Side-chain changes in a minibinder against TP_0007

The surface to picture lies on TP_0007, an uncharacterized protein from Treponema pallidum. It is partly helical, and it mixes nonpolar and aromatic side chains with polar and charged ones. Our starting design, a 70-residue minibinder, covered it with its first helix and second strand. Every structure here was computed, and each effect on binding is a prediction rather than a measurement.

The target sequence: MLALAEDSTIKAIVVSQAVPGVSKAFGIIKSKRPDVLLFAGEPLEPVEMLQESADIVVSQDYLFGGYAVPWVAERMGARTLVHVSFPRHMSYPGLRVRRTVMRAACTDLGLSFAHEEAPDPVDGVSDGELEDFFHKTIVKWIKKYGKETLFYCTNDAHNRPLISALLKYGGMLIGATIFDYADALGVHYAELEDVYKIREKVEKSLVASAQRGALD

The starting binder: MVEVKTTIYGGDPLLIIIAEYVARRAAERVTDDWTLPLEYDGKDYTLKREGNIIRLYDSDNNVLAVFEIV

The two are predicted to dock like this:
Amino acid sequence: MLALAEDSTIKAIVVSQAVPGVSKAFGIIKSKRPDVLLFAGEPLEPVEMLQESADIVVSQDYLFGGYAVPWVAERMGARTLVHVSFPRHMSYPGLRVRRTVMRAACTDLGLSFAHEEAPDPVDGVSDGELEDFFHKTIVKWIKKYGKETLFYCTNDAHNRPLISALLKYGGMLIGATIFDYADALGVHYAELEDVYKIREKVEKSLVASAQRGALD
Amino acid sequence: MVEVKTTIYGGDPLLIIIAEYVARRAAERVTDDWTLPLEYDGKDYTLKREGNIIRLYDSDNNVLAVFEIV
């Protein structure tokens, strides 16, 4: 690695699996050749330590998260994965990496992959406007992609209004927390309440919703 | 997870990191030969497994990297 920095024609160094010692080597290279771009993938050292010298670090969280979502979707019986995002998030290299892995994983697992836009929550969009958007739009997405569709939102603010719409029109979601479900179902909880008690309340509400035929 | 020895001939550094990870995941799942399309930055690439050798091709069939299963 260090010998590559002595070659003035080298413009970038890529270590696809950044084993221990890479952060030290990158520090030496950057001090001698600040013009060389340094890329580290799948670090085995703390990301923070590598980030002191590397120009880009692609953590296993983005790579694993990209592959894990389609893997779970296939096991849940999905035939299509819909990645829900917006331009501000897709401007982030790590999130683009995750989406690229997601698309490839879908192909590998025999799933269809699609990307859909939803309003950026920071663009002055109220919670009511997000809920209206998803309630109007989920019908179109289910008609387009079928009921065996799993949705993945890159922003947590989309989870609650999307769950609300999915409870009415059908479909699947991954990446939402028990608190997202509680909020979407109108289940009240205190901050210090035991997680098992919150889960029981949410499960009761989900059963009641299913018995009303909200998912047909 | 499947381990590989990586040789890089060219291509975007982020593409190489993604392709190696995807190649290792696909090789873990499917032990036979396979071909897997990979889209990156609006361009089409291909991962192809032949035995213990996985090659990354650009759209002109140039080999950008080789991932050898070890």

Along the binder's helix, contacts ran from P13, beside target V14 and F39, to R29, beside target D108. On the binder's strand, L36 and P37 rested against target T107, and E39 formed a salt bridge with target R103. Each design was made from the best one so far, which I'll call the parent sequence, and compared with it.

1. We began with V22L and R29Y together. Binder V22 had rested against target A104, while R29 had lain against target D108 and L109, with a salt bridge to D108 and a hydrogen bond to its backbone. The modelled interface deteriorated sharply, and the binder could not be placed reliably. Lost charge pairing or crowding by leucine might have been responsible, but this pair did not separate the two.

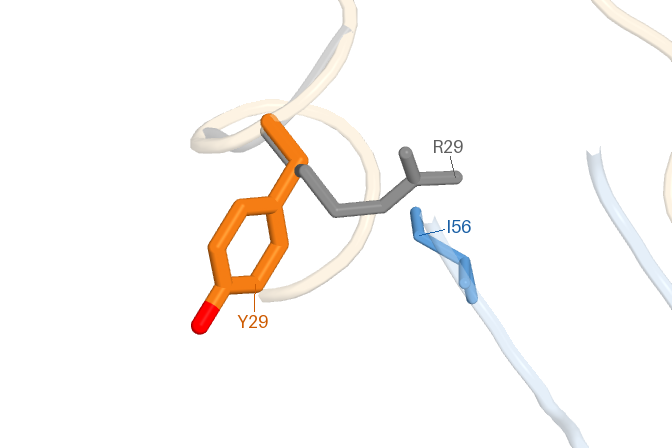
R29Y with the parent binder overlaid on the new pose, showing the old side chain in gray, the new one in orange and target I56 in blue. Throughout, dashed lines are the polar contacts of just the one model drawn; the text goes by what most predictions agree on, which may be fewer bonds.

2. Next came I17L, in the binder's helix, where isoleucine had touched target V14, G41 and V58. This mutation was expected to reduce affinity. No dependable pose emerged, but since leucine is equally large and similarly nonpolar, the difference probably lay in its branching.

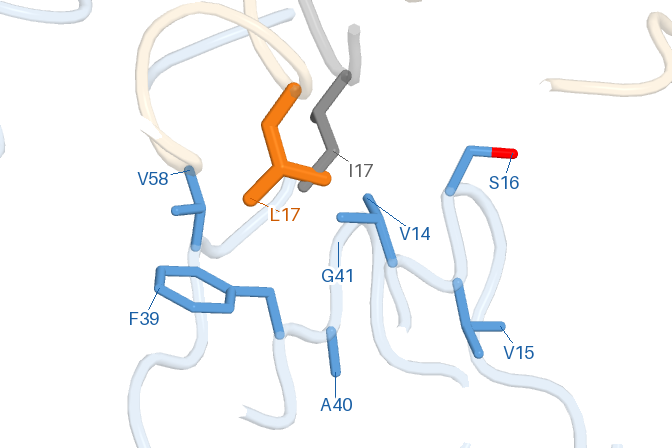
I17L, with target residues including V14, F39, G41 and V58.

3. Y21H changed a tyrosine in the middle of the same helix, which had lain against target E42, L63 and V101. The modelled interface deteriorated badly, leaving the binding mode uncertain. Histidine is smaller and more polar, and presumably covered that largely nonpolar patch less well.

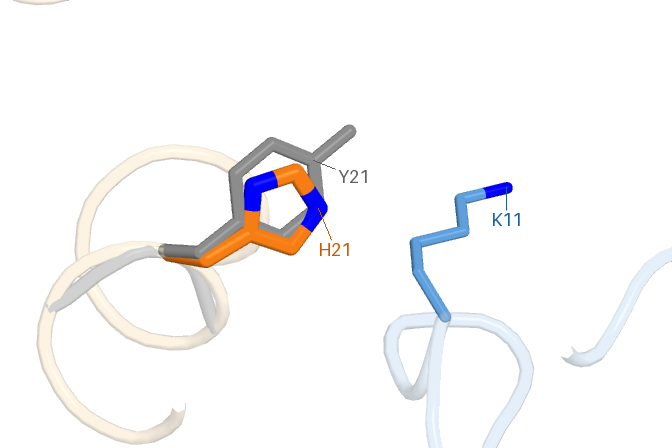
Y21H and target K11, with the parent binder overlaid on the new pose.

4. With E20G, we came to a helix glutamate that had hydrogen-bonded to target S16 while sitting near the like charge of target E42. Predicted affinity was essentially unchanged, so the parent sequence stayed. Glycine only grazed S16, while binder R25 and Y40 gained contact with target F64 and T100, respectively. Relief from repulsion may have offset the lost hydrogen bond.

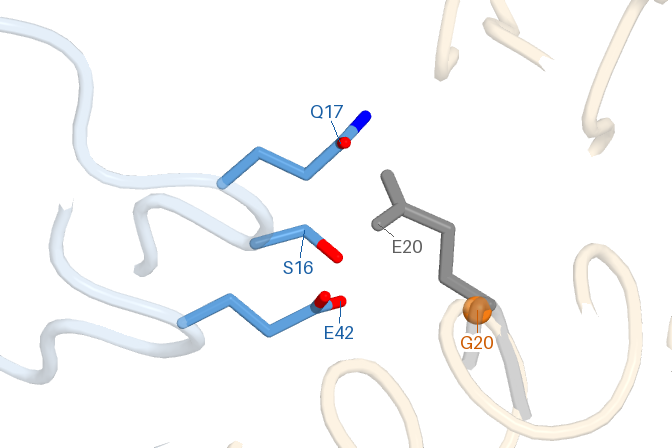
E20G, with target S16, Q17 and E42.

5. Now consider I18K. This isoleucine in the binder's helix had nestled against target V97, T100 and V101. The mutation was expected to reduce affinity greatly, and no trustworthy complex was obtained. A long, charged side chain was probably hard to bury against a mostly nonpolar helix face.

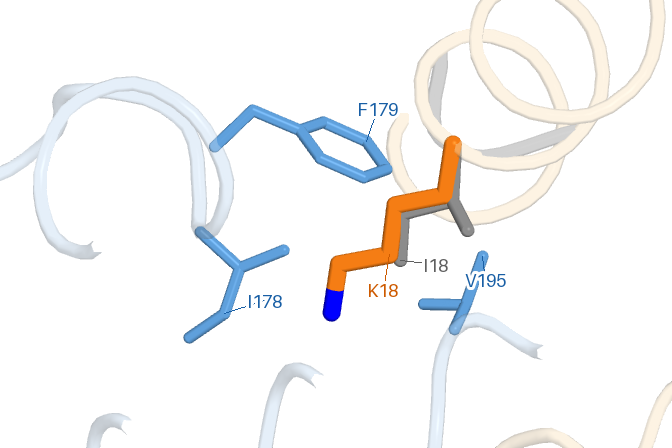
I18K and target I178, F179 and V195, with the parent binder overlaid on the new pose.

6. Over on the binder's second strand, Y40R replaced a tyrosine that had only brushed target T100. Here the modelled interface deteriorated severely, and the binder's placement became doubtful. So light an original contact did not explain the loss, although positive charge may have been unwelcome near target R96 and R103.

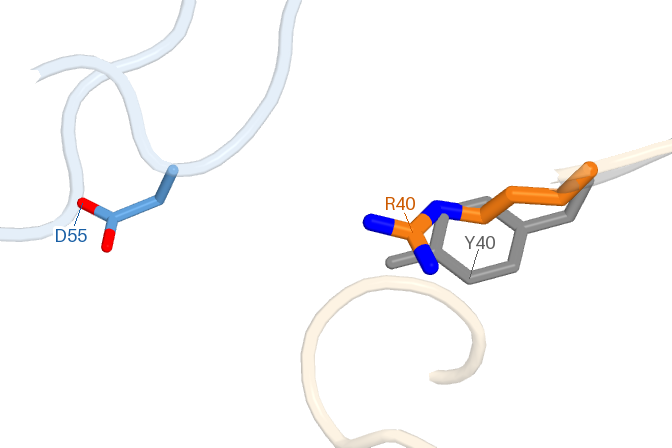
Y40R and target D55, with the parent binder overlaid on the new pose.

7. P13G altered a proline early in the binder's helix, where it had met target V14 and F39. The modelled interface was about as good as before, and the mutation was not kept. Glycine scarcely reached those residues, but binder I16 now touched target V14 and binder I17 touched target S16, perhaps making up the difference.

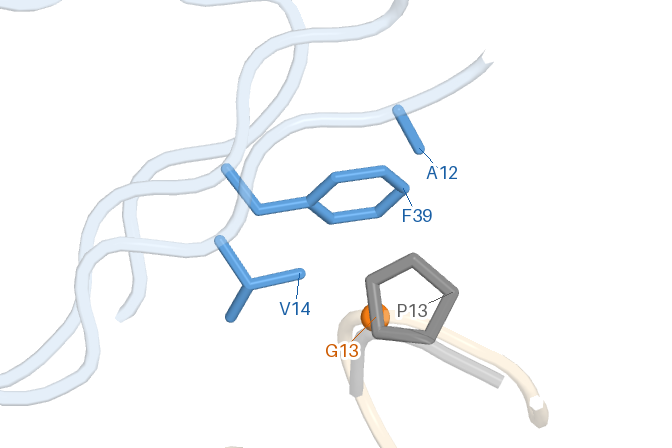
P13G, with target A12, V14 and F39.

8. This design combined V4N and I18S. Binder V4, on the first strand, had skimmed target Q17, and I18 had sat against target V97, T100 and V101. The pair was expected to reduce affinity substantially, and the new contacts were too uncertain to read. Burying serine's hydroxyl could have been costly, but asparagine could also have disturbed the binder's own strand.

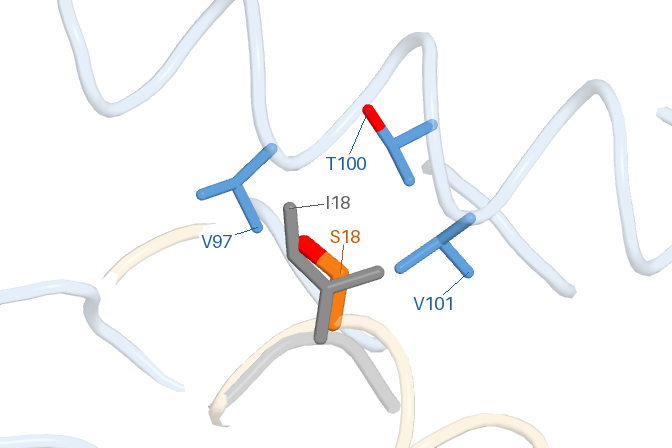
I18S, with target V97, T100 and V101.

9. R29K exchanged the helix arginine that had touched target L109 and held target D108 by both side chain and backbone. The modelled interface deteriorated steeply, with no convincing pose. Positive charge alone was apparently insufficient, perhaps because arginine's broad, flat end offers hydrogen-bonding arrangements that lysine cannot reproduce.

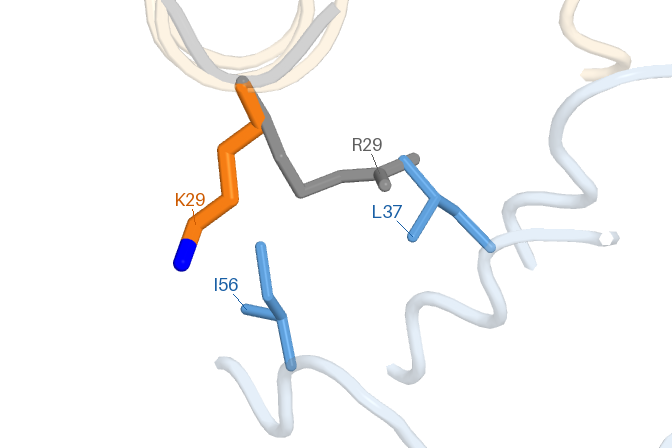
R29K and target L37 and I56, with the parent binder overlaid on the new pose.

10. I17A returned to the binder isoleucine beside target V14, G41 and V58. It was expected to reduce affinity by a wide margin, and the complex could not be modelled with confidence. Taken with the leucine result, this suggested that both the bulk and the shape of isoleucine mattered in this parent sequence.

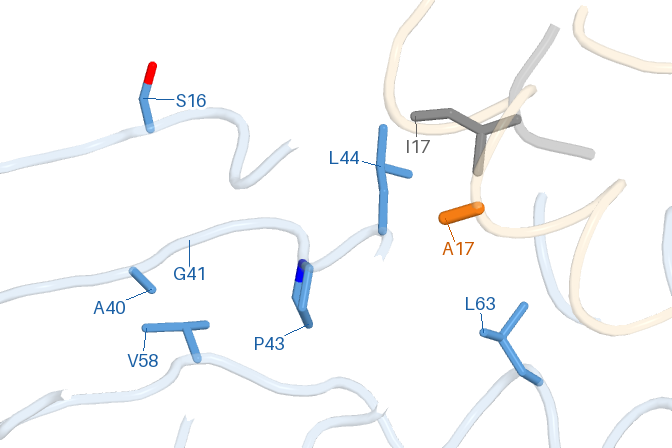
I17A, with target residues including S16, G41, V58 and L63.

11. One residue along, I18A replaced the isoleucine that had contacted target V97, T100 and V101. The modelled interface improved, and this design became the parent sequence. Alanine kept the T100 contact, binder L14 reached target P93, binder I17 reached target L63, and the backbone of binder E39 hydrogen-bonded to T100. A small nonpolar residue probably let the binder settle closer, without lysine's charge or serine's hydroxyl.

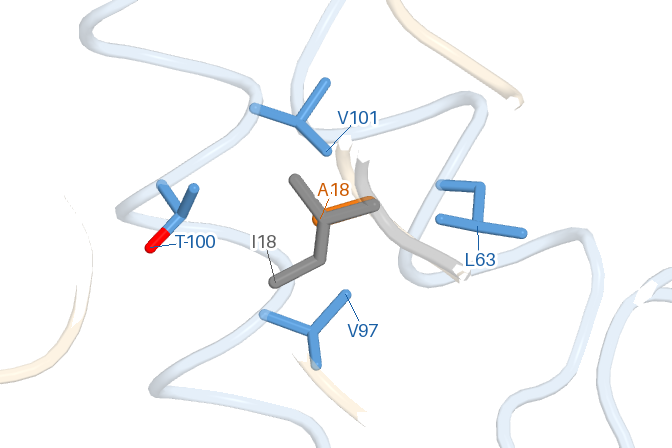
I18A, with target L63, V97, T100 and V101.

12. On that background came L14N and Y40H. In the binder's helix, L14 had touched target F39, I56, P93 and V97, while strand residue Y40 had leaned on target T100. Expected affinity hardly moved, and neither mutation was carried forward. Asparagine retained only V97, whereas histidine touched V97 and T100 and hydrogen-bonded to the latter. Binder D41 gained a salt bridge with target R96, and binder Y21 met target Y67. However, binder P13 and I17 left target V14, and P13 also left target F39, so gains and losses may have cancelled.

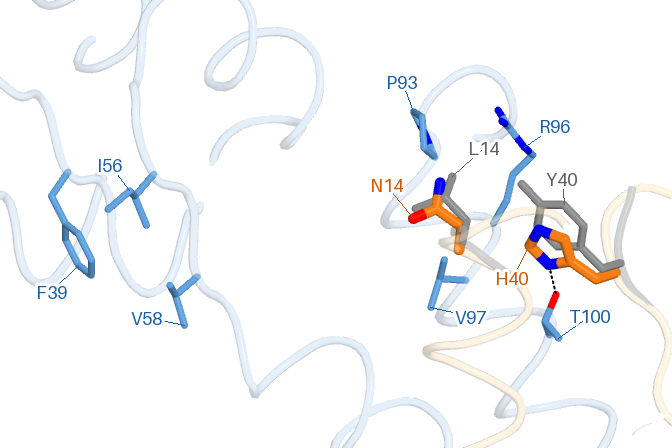
L14N and Y40H, with target residues including F39, P93, R96, V97 and T100.

13. Y21D revisited the binder tyrosine that by now lay against target E42, L63, F64 and V101. The modelled interface deteriorated drastically, and no reliable arrangement remained. Aspartate removed the ring and put a negative charge at a position near target E42. As with histidine, the likely problem was the loss of a broad surface for nonpolar packing.

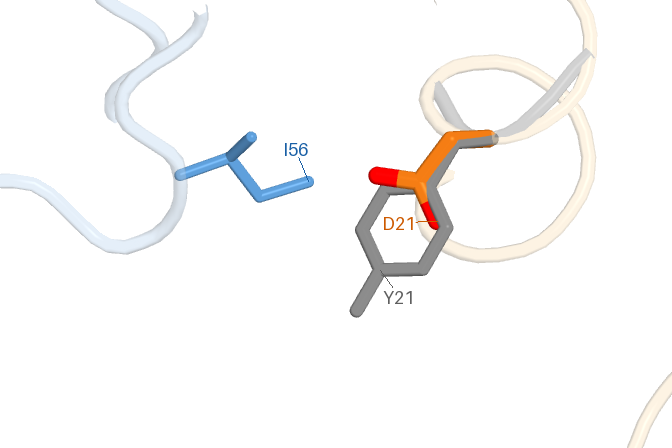
Y21D and target I56, with the parent binder overlaid on the new pose.

14. I17Q and A26K were made together in the binder's helix. I17 had contacted target V14, G41, V58 and L63, while A26 had just reached target D108. The combination was expected to enhance affinity, and both mutations joined the parent sequence. Lysine lay against D108 and formed a salt bridge with it, while glutamine merely brushed L63. Binder Y21 gained target Y67, but binder P13, L14 and A18 lost target V14, F39 and T100, respectively. The new charge pair may have made the old packing around position 17 dispensable, though neither mutation was tested alone.

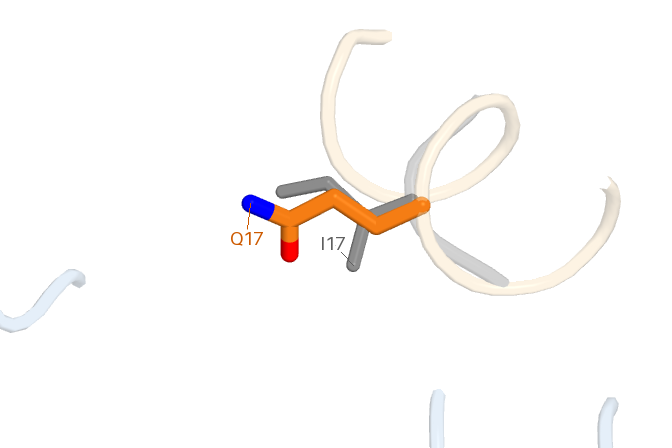
I17Q with the parent binder overlaid on the new pose, and no target residue near enough to draw.

15. R25V changed a helix arginine that had rested against target Y67. The modelled interface improved slightly, and the mutation was kept. Valine preserved that contact, and binder V22 now touched the same ring. A compact nonpolar side chain may have allowed a closer fit there.

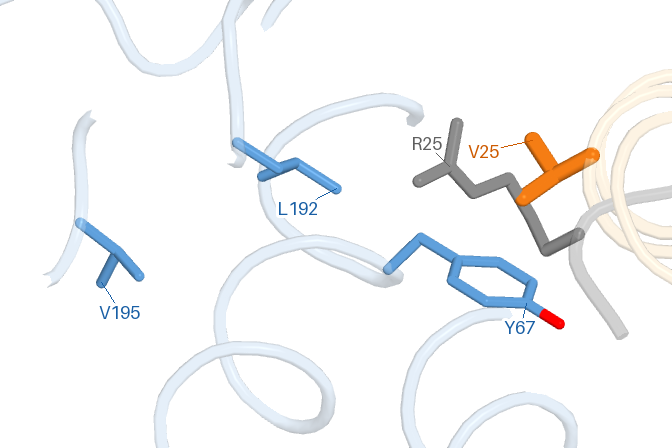
R25V, with target Y67, L192 and V195.

16. L14F replaced the binder leucine that now touched target P93 and V97. Predicted affinity stayed about level, and the parent sequence was retained. Phenylalanine met the same residues, and binder A18 regained target T100. Leucine seemingly already provided the useful packing.

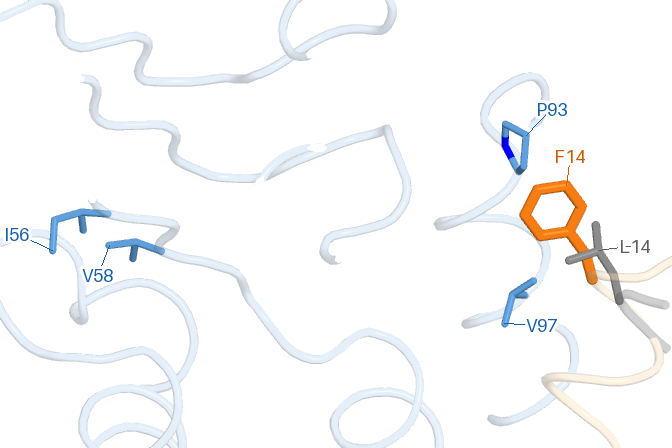
L14F, with target I56, V58, P93 and V97.

17. L14W put tryptophan in place of that same leucine beside target P93 and V97. The modelled interface neither improved nor deteriorated appreciably, so leucine stayed. Tryptophan kept those contacts and added target L44, E45, P46 and G94. Binder Y40 also reached target R96 and V97, and binder D41 formed a salt bridge with R96. Why this wider coverage brought no benefit was not clear from the contacts.

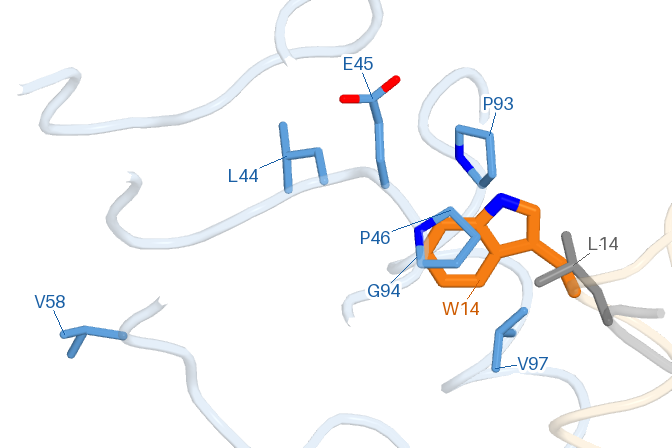
L14W, with target residues including L44, E45, P46, P93, G94 and V97.

The best design overall was therefore design 15, carrying I17Q, I18A, R25V and A26K. Its modelled interface was far better than the starting one and was predicted with confidence.

Its sequence: MVEVKTTIYGGDPLLIQAAEYVARVKAERVTDDWTLPLEYDGKDYTLKREGNIIRLYDSDNNVLAVFEIV

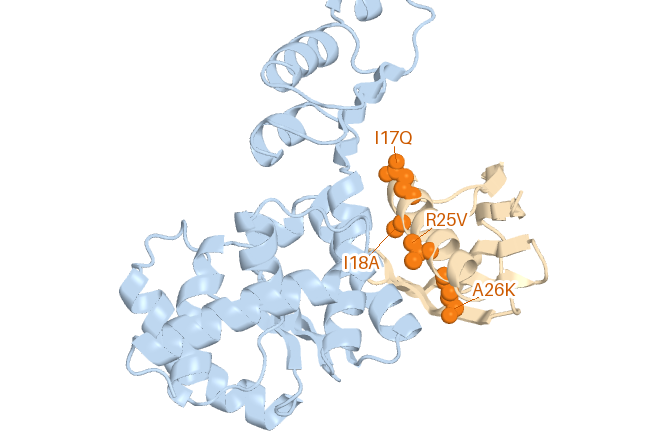
The whole final complex, with the target in pale blue, the binder in pale orange and the side chains changed from the start as orange spheres.

So what did this target want from a binder? The predictions favored nonpolar packing against its helices, flanked by salt bridges. At the center, binder Y21 supplied a large aromatic ring to target L63, F64 and Y67. Compact valines at binder positions 22 and 25 shared target Y67, with V22 also meeting target V101 and A104, and binder position 18 fared best with a small nonpolar residue. Binder K26 and R29 paired with target D108. Along the binder's strand, L36 and P37 covered target T107, L38 and Y40 met target T100, and the acidic E39 paired with target R103.

The predictions argued against histidine or aspartate at binder position 21, lysine at 18 or 29, and arginine at 40. Position 17 seemed to depend on context, since leucine and alanine fared poorly in the starting binder, whereas glutamine was accepted alongside A18 and K26. Positions 13 and 20 tolerated glycine, and leucine sufficed at 14, where larger rings brought no further predicted affinity.